Scientist: The target is a fibronectin type III domain-containing protein from Ignavibacteriota.

Target sequence: MSTIPAYMQLRRSPRTLLLIVLLLPISCSVNPFDQNQVPVIGIQQEGELMINWTPGGARDVRVLKGRVDPKDSKQTRPPSQNVMWSIGMQEKPVSSPVTYGEKQEGTWSSEAKPLVSGETYTVYVLRDDPKGSGDGFTNTRNVYEAVAVFVMR

Starting minibinder sequence: MIEFEFRLRSYDDDGEETEYIVTITWDEETGLATVKIDRDDPDPEIRKIVRRLAERVREQQASQ

Co-folded model of the target and the binder:
């Protein structure tokens, strides 16, 4: 169903519909999904595991045990035993890049568990919608997220 | 191999959302990306976005 529900359909007169549209010009604060805001993750393992992403800062970065199916939202929020490390925004977004186990001012992080060579892990990055939020009339916040699955060296 | 997964969305004239799951597999040794989209016959706009996304993956890995 569209964003203009039965309320607009109850006004069947063309003039009445036009009047309602004119009275609600700002209620359609469209915040379309911007594909350029989807995070693109980079992984480097020449020394310590380093994770980077673009664009912008992150609300949440997680290293998860195994392969995570992003279609199943319960897998991006697994039991704590499967979260090898996480770092998340408090006062400040998480800045890219991060080294595994790193702490950053204004963020919260878990204790980093040892990663095992040859095992598969998933990096999850969640950004927030830079344009979403504060008007209060609609839920306009988009979720920008991505995963990268890698084998630990 | 690094496997990336992205959720892309398109909206029709009624505001109805279509979600695409795009998997890009990056071969670190060759520098080649393989692309898979979970829907057959995505429209041209989505194909263009996916092509750009694959370029961003390559750029992101190379900047390391």
């Amino acid at each position: 169903m569209s964003t203009i529900p039965a309320y607009m359909q109850l006004r069947r007169s063309p003039r009445t519909l036009l009047l309602i549209v004119l009275l609600l010009p700002i209620s359609c604060s469209v915040n379309p999904f911007d594909q350029n805001q989807v995070p693109v993750i980079g992984i480097q393992q020449e020394g310590e595991l380093m994770i980077n992403w673009t664009p912008g800062g992150a609300r949440d970065v997680r290293v998860l045990k195994g392969r995570v199916d992003p279609k199943d939202s319960k897998q991006t929020r697994p039991p704590s035993q499967n979260v090898m490390w996480s770092i998340g925004m408090q006062e400040k977004p998480v800045s890219s890049p991060v080294t595994y186990g790193e702490k950053q001012e204004g963020t919260w992080s878990s204790e980093a568990k040892p990663l095992v060579s040859g095992e598969t892990y998933t990096v999850y990055v969640l950004r927030d919608d830079p344009k979403g939020s504060g008007d209060g009339f609609t839920n306009t916040r988009n979720v920008y997220e991505a995963v990268a699955v890698f084998v630990m060296r | 191999m690094i496997e990336f997964e992205f959720r892309l969305r398109s909206y029709d004239d009624d505001g109805e959302e279509t979600e695409y799951i795009v998997t890009i597999t990056w071969d670190e040794e060759t520098g080649l990306a393989t692309v898979k989209i979970d829907r057959d016959d995505p429209d041209p706009e989505i194909r263009k976005i996916v092509r750009r996304l694959a370029e961003r993956v390559r750029e992101q890995q190379a900047s390391q």

Colleague: All the structures and binding outcomes here are computed predictions rather than measurements.

Scientist: Does Arg7His in the binder improve recognition of the target?

Colleague: No, predicted recognition worsens. Arg7, on the binder's first strand, rests against target Pro70 and forms a salt bridge with target Glu145. The variant has no reliable placement on the target. Histidine is shorter and mostly uncharged, so it probably cannot sustain that bridge.

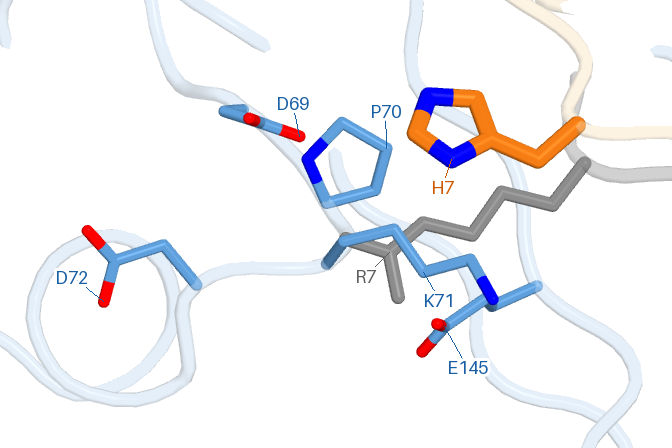
Arg7His near target Pro70 and Glu145, with the old side chain gray, the new one orange and target residues blue. In every panel, a dashed line is a polar contact in that particular model; some don't hold up in repeat predictions, and the text doesn't count them.

Scientist: Is Tyr11Leu deleterious to binding?

Colleague: Yes, it is predicted to be severely deleterious. Further along the same strand, Tyr11 lies against Phe33 in a target loop. With leucine, the binder's position becomes uncertain, which suggests that a flat aromatic ring suits Phe33 better than a smaller, branched hydrocarbon.

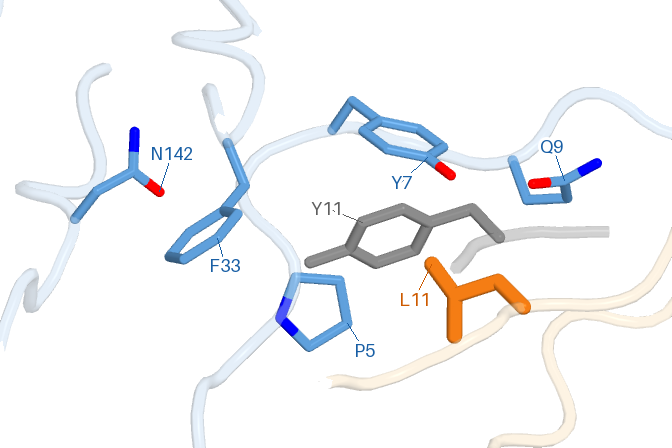
Tyr11Leu beside target Phe33 and Asn142.

Scientist: How does Glu3Asp/Phe6Ile/Arg56Ile alter recognition?

Colleague: Predicted recognition worsens greatly. In the parent sequence, the best design so far, Glu3 forms a salt bridge with target Arg67 and a backbone hydrogen bond with target Val149. Phe6 meets the target's Val38, Val40 and Ala146. Arg56, on the binder's helix, touches target Val40 and hydrogen-bonds to the target backbone at Val38 and Thr54, which an isoleucine side chain cannot do. No dependable complex emerges, and the blame cannot be assigned to one swap.

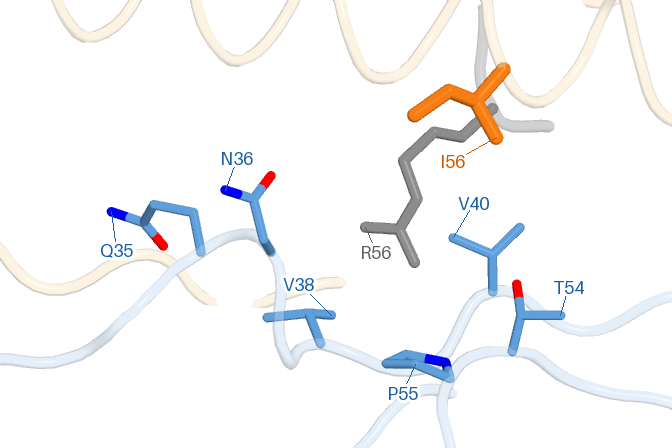
Arg56Ile near target Val38, Val40 and Thr54, with the variant laid onto the earlier design's pose.

Scientist: Does Phe4Trp improve recognition?

Colleague: No, predicted recognition is essentially unaffected. On the first strand, either ring sits against target Ile41 and Ala148. Tryptophan adds a hydrogen bond to the Ile41 backbone, while binder Gln61 shifts its own bond from there to target Ile43. There seems to be room for a larger ring, without a net gain, so Phe4 stays.

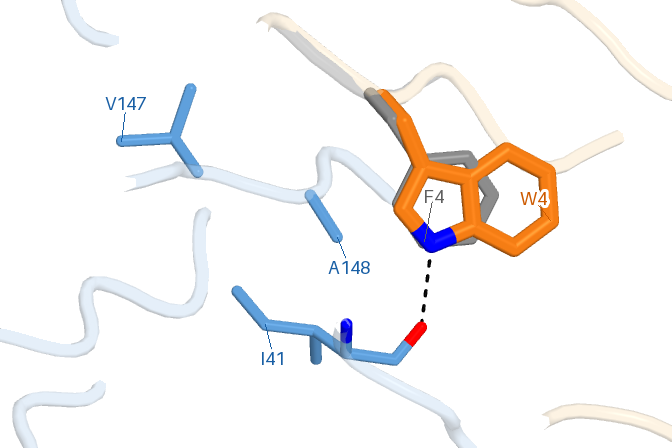
Phe4Trp with target Ile41, Val147 and Ala148.

Scientist: Is Glu3Trp/Glu28Val/Gln64Tyr deleterious?

Colleague: Yes, the prediction is that it harms binding. Trp3 keeps the backbone bond to target Val149 but only leans on target Arg67, where glutamate paired with its charge. Val28, in a binder loop, loses the salt bridge to target Arg153. At the binder's tip, Tyr64 trades a hydrogen bond with target Asn52 for packing against the target's Gln44, Met50 and Asn52. The lost polar contacts may outweigh the new ones, including a bridge from binder Glu5 to Arg67, but the swaps are not separated here.

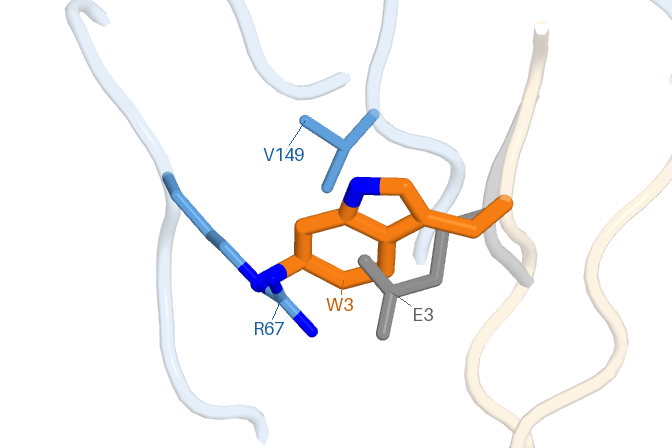
Glu3Trp with target Arg67 and Val149.

Scientist: What does Glu28Asp do to recognition?

Colleague: Recognition worsens in the prediction. Aspartate keeps the charge but is one carbon shorter, and it only grazes target Arg153. Since valine also loses this salt bridge, the position appears to need both negative charge and reach.

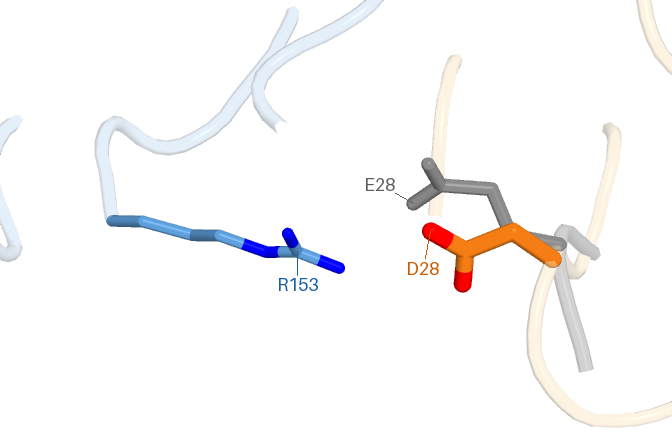
Glu28Asp beside target Arg153.

Scientist: Does Ile2Leu give better recognition?

Colleague: No, computed recognition is poorer. Ile2, near the start of the first strand, nestles against target Ile43. Leucine meets target Phe150 instead, and binder Glu28 loses its bridge to target Arg153. The two side chains are equal in size and both nonpolar, so where they branch probably matters.

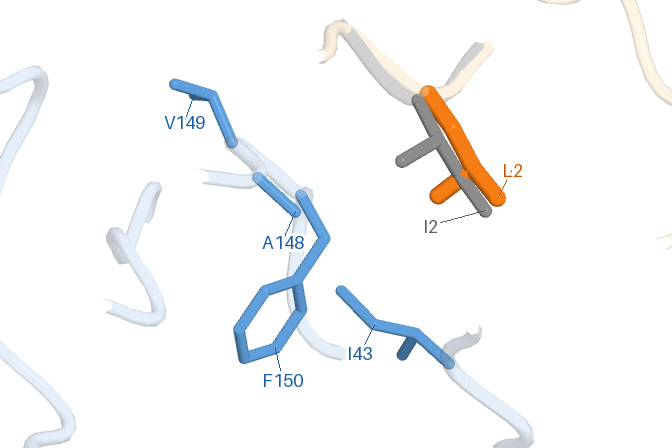
Ile2Leu with target Ile43 and Phe150.

Scientist: Is Gln61Asn deleterious to binding?

Colleague: No, it is predicted to be strongly advantageous. Gln61, near the end of the binder's helix, hydrogen-bonds to the backbone of target Ile41. Asparagine bonds to the target backbone at both Ile41 and Ile43, and lies against Gly42 between them. Binder Gln60 also gains a backbone hydrogen bond with target Gln44, which binder Gln64 stops touching. The shorter amide seems to fit this target strand more closely. This variant becomes the parent sequence.

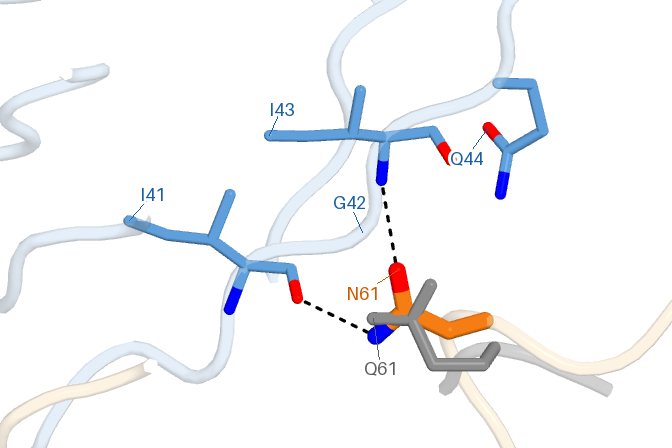
Gln61Asn along target Ile41, Gly42, Ile43 and Gln44.

Scientist: How does Trp26Tyr affect recognition?

Colleague: Predicted recognition is about the same. Neither ring makes lasting contact with the target from this position on the binder's second strand. Binder Gln60 picks up a contact with target Ile41, with no evident benefit, and Trp26 is retained.

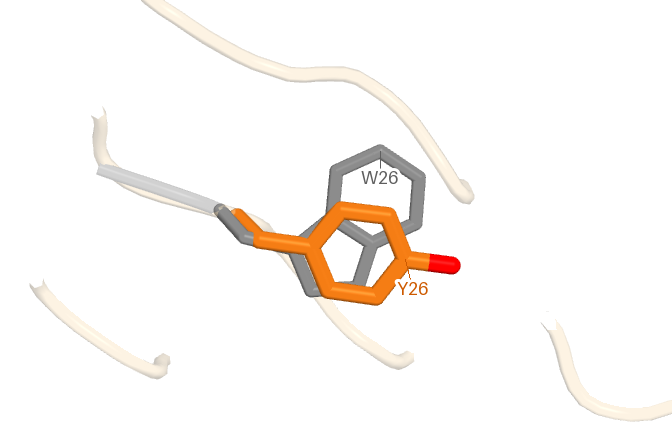
Trp26Tyr, with no target residue close enough to be drawn.

Scientist: Does Phe4Lys improve recognition?

Colleague: No, predicted recognition falls sharply. The ring that covered target Ile41 and Ala148 gives way to a flexible, charged chain, and the binder finds no convincing seat. Putting a charge against that nonpolar patch is probably costly.

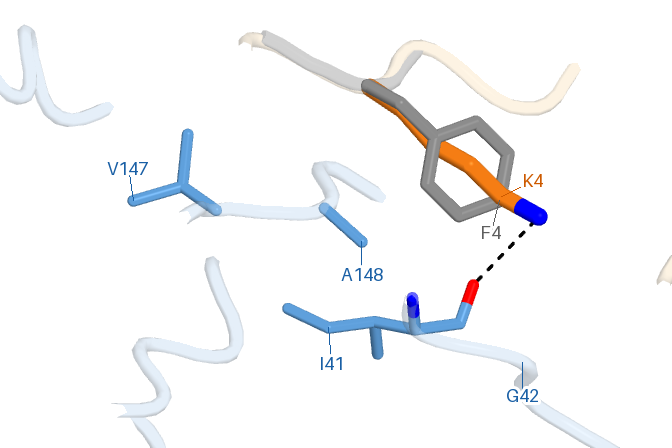
Phe4Lys near target Ile41, Gly42 and Ala148.

Scientist: Is Phe4Asp deleterious?

Colleague: Yes, severely so in the prediction, and again the complex is poorly defined. Aspartate is short and strongly hydrated, a poor replacement for a ring against target Ile41 and Ala148. With either charge disfavored and tryptophan tolerated, the site appears to want a large hydrophobic surface.

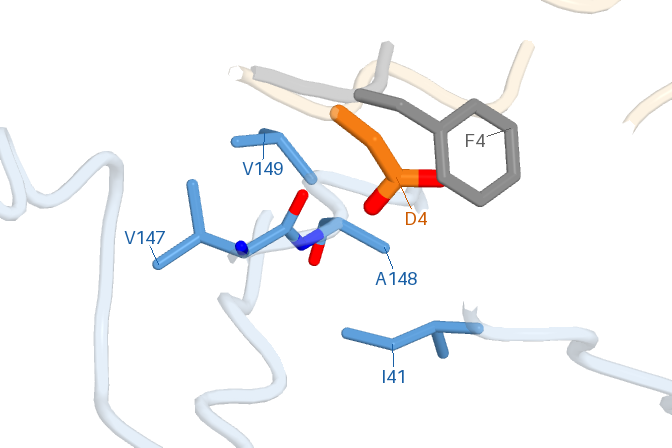
Phe4Asp near target Ile41 and Ala148, with the variant laid onto the earlier design's pose.

Scientist: How does Ile2Arg change recognition?

Colleague: Computed recognition becomes much worse. A long, charged side chain replaces the compact one beside target Ile43, and no trustworthy binding arrangement remains. Arginine likely mismatches this spot in both shape and polarity.

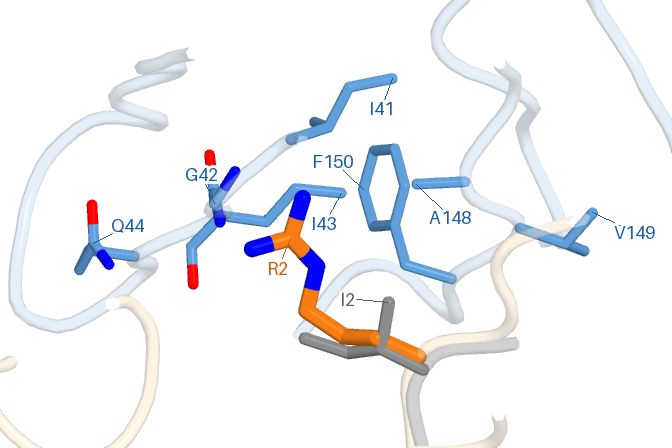
Ile2Arg near target Ile43 and Phe150, with the variant laid onto the earlier design's pose.

Scientist: Does Glu3Asp/Arg7Met/Tyr11Ile improve recognition?

Colleague: No, predicted recognition is far poorer. Asp3 preserves the salt bridge to target Arg67 and the backbone bond to target Val149. Met7 touches target Lys71, as arginine does in the current parent sequence, but cannot form the bridge to target Glu145. Ile11 loses hold of target Phe33, and so does binder Arg9. The losses at positions 7 and 11 echo the earlier single swaps there, making them the likelier causes, although neither is isolated.

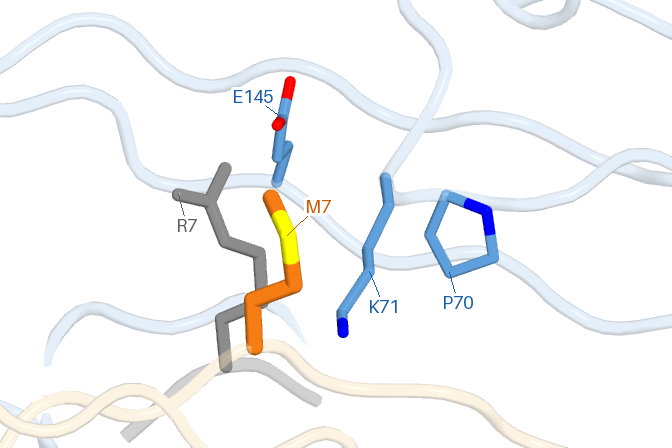
Arg7Met with target Pro70, Lys71 and Glu145.

Scientist: Is Phe6Ile deleterious on its own?

Colleague: Yes, it is expected to weaken binding greatly. Phenylalanine spans the target's Val38, Val40 and Ala146, whereas isoleucine reaches only Val38. Hydrophobicity alone is apparently insufficient without the ring's breadth. This swap could also account for much of the loss in Glu3Asp/Phe6Ile/Arg56Ile, so the effect of Arg56Ile remains open.

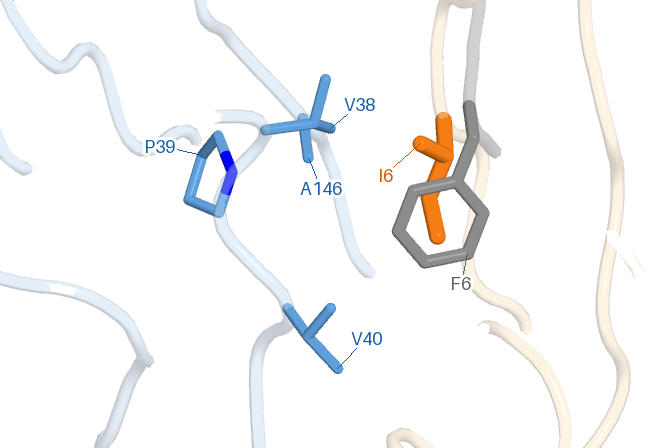
Phe6Ile with target Val38, Val40 and Ala146.

Scientist: How does Ile2His alter recognition?

Colleague: Predicted recognition worsens greatly. Histidine keeps contact with target Ile43 and adds target Phe150, so the contacts alone do not explain the drop. A flat, polar ring may sit badly between those hydrophobic residues. Together with leucine and arginine, it suggests a preference for isoleucine's particular nonpolar shape.

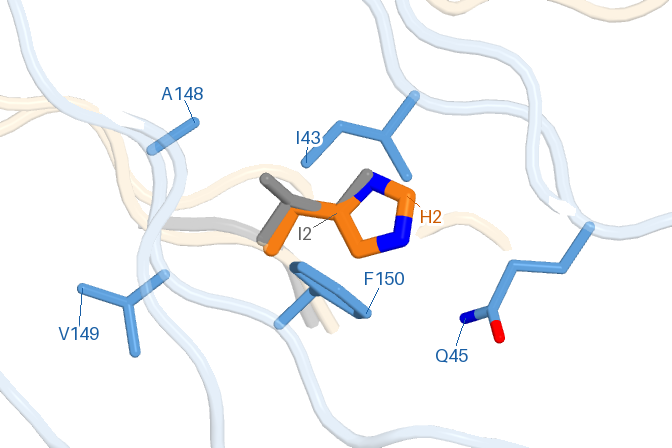
Ile2His with target Ile43 and Phe150.

Scientist: Does Glu3Trp alone improve recognition?

Colleague: No, predicted recognition hardly changes, so Glu3 stays. The salt bridge to target Arg67 disappears, but tryptophan lies against target Val149 and keeps the backbone bond to it. Either the bridge is dispensable or the new packing compensates. That points toward the other swaps in Glu3Trp/Glu28Val/Gln64Tyr, though that variant had an earlier parent sequence.

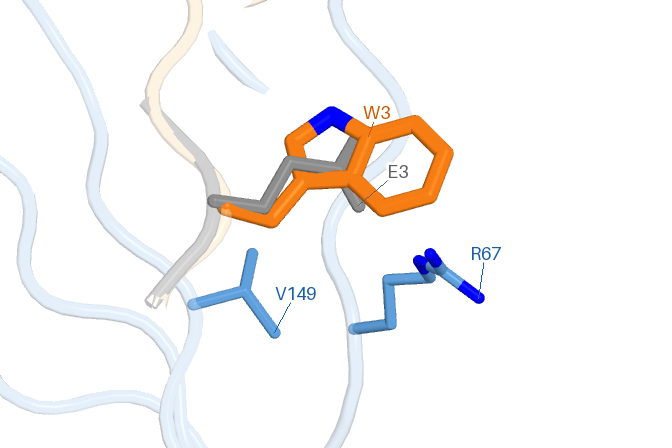
Glu3Trp near target Arg67 and Val149.

Scientist: Is Ile2Val/Glu3Lys/Phe6Tyr deleterious?

Colleague: Yes, the predicted harm is large, and the binder's placement is unresolved. Valine offers less bulk to target Ile43, lysine puts a positive charge where glutamate paired with target Arg67, and tyrosine brings a hydroxyl to the nonpolar patch of target Val38, Val40 and Ala146. Any of these could contribute.

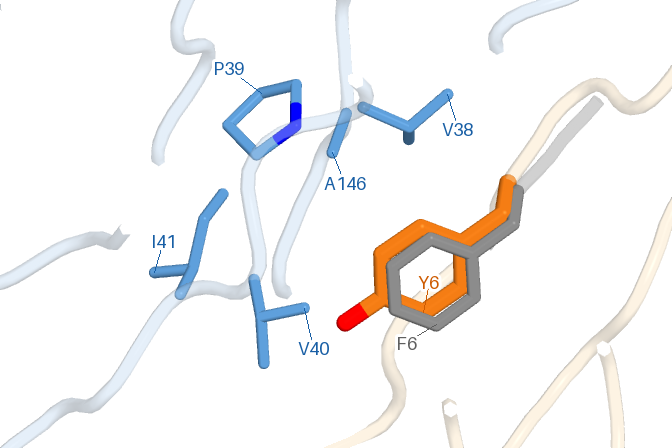
Phe6Tyr with target Val38, Val40 and Ala146.

Scientist: How does Arg9Lys affect recognition?

Colleague: Recognition improves in the prediction. On the first strand, lysine does what arginine did, resting against target Phe33 and hydrogen-bonding through the backbone with target Gln35. The charge is also conserved, and the contacts offer no explanation for the gain. Lys9 joins Asn61 in the parent sequence.

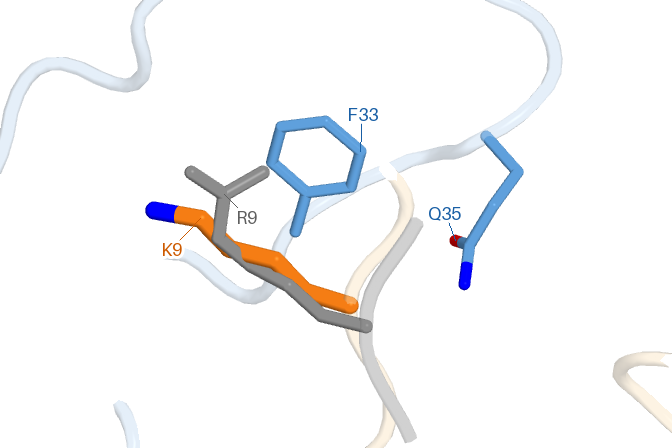
Arg9Lys beside target Phe33 and Gln35.

Scientist: Does Glu5Lys/Leu8Ile/Gln60Ala improve recognition?

Colleague: Yes, predicted recognition improves, and the whole set is carried forward. On the first strand, Glu5 sat close to the like charge of target Asp69. Lysine removes that pairing, keeps the contact with target Pro70 and the backbone bond to target Val147, and adds packing against Val147. Leu8 rested on target Gln35, while Ile8 only brushes the target's Phe33, Gln35 and Val38. On the helix, Ala60 gives up glutamine's contacts with the target's Val40, Asn52 and Thr54 but keeps the backbone bond with Gln44. Relief of charge repulsion is a plausible reason for the gain, though no swap can be credited individually.

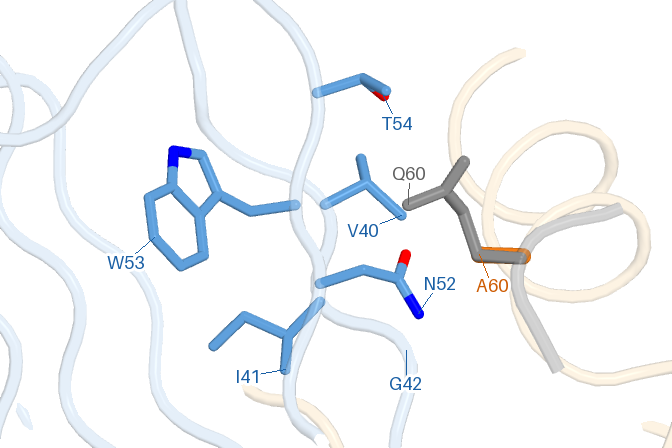
Gln60Ala near target Val40, Asn52 and Thr54.

Scientist: Which design is best overall?

Colleague: The one carrying Glu5Lys/Leu8Ile/Arg9Lys/Gln60Ala/Gln61Asn. It is predicted to bind far better than the starting design, with a confidently modelled interface.

Its sequence is: MIEFKFRIKSYDDDGEETEYIVTITWDEETGLATVKIDRDDPDPEIRKIVRRLAERVREANASQ

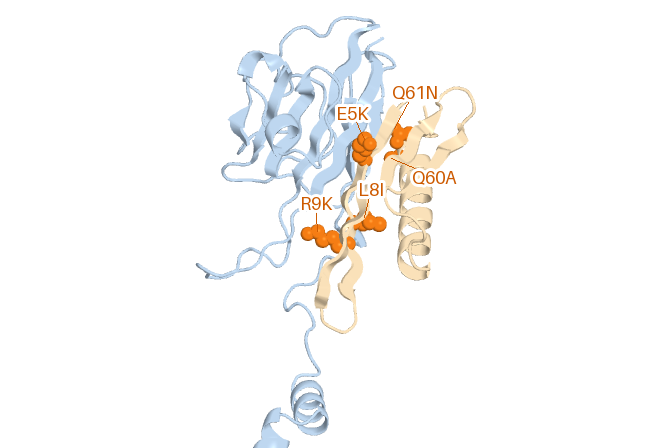
The whole final complex, with the target pale blue, the binder pale orange and side chains that differ from the start shown as orange spheres.

Scientist: So what does this target want from a binder?

Colleague: The predictions favor a binder strand that pairs, through its backbone at positions 3 and 5, with target Val149 and Val147, and carries well-fitted hydrophobic side chains. That means isoleucine at 2 for target Ile43, phenylalanine or tryptophan at 4 for target Ile41 and Ala148, phenylalanine at 6 for target Val38, Val40 and Ala146, and tyrosine at 11 for target Phe33.

Around these, they favor charges with enough reach: binder Arg7 for target Glu145 and binder Glu28 for target Arg153. On the helix, the clearest gain comes from the short amide of Asn61, which bonds to the target backbone at Ile41 and Ile43. Binder Arg56 also holds the target backbone, though its contribution is never isolated. Lysine is preferred to arginine at binder position 9, while Lys5, Ile8 and Ala60 are supported only as a group. Position 3 tolerates tryptophan, and position 26 tyrosine.

The predictions argue against charged or polar replacements at binder position 2, charges at 4, smaller aliphatic side chains in place of the rings at 6 and 11, and shortening or neutralizing the salt-bridging residues at 7 and 28.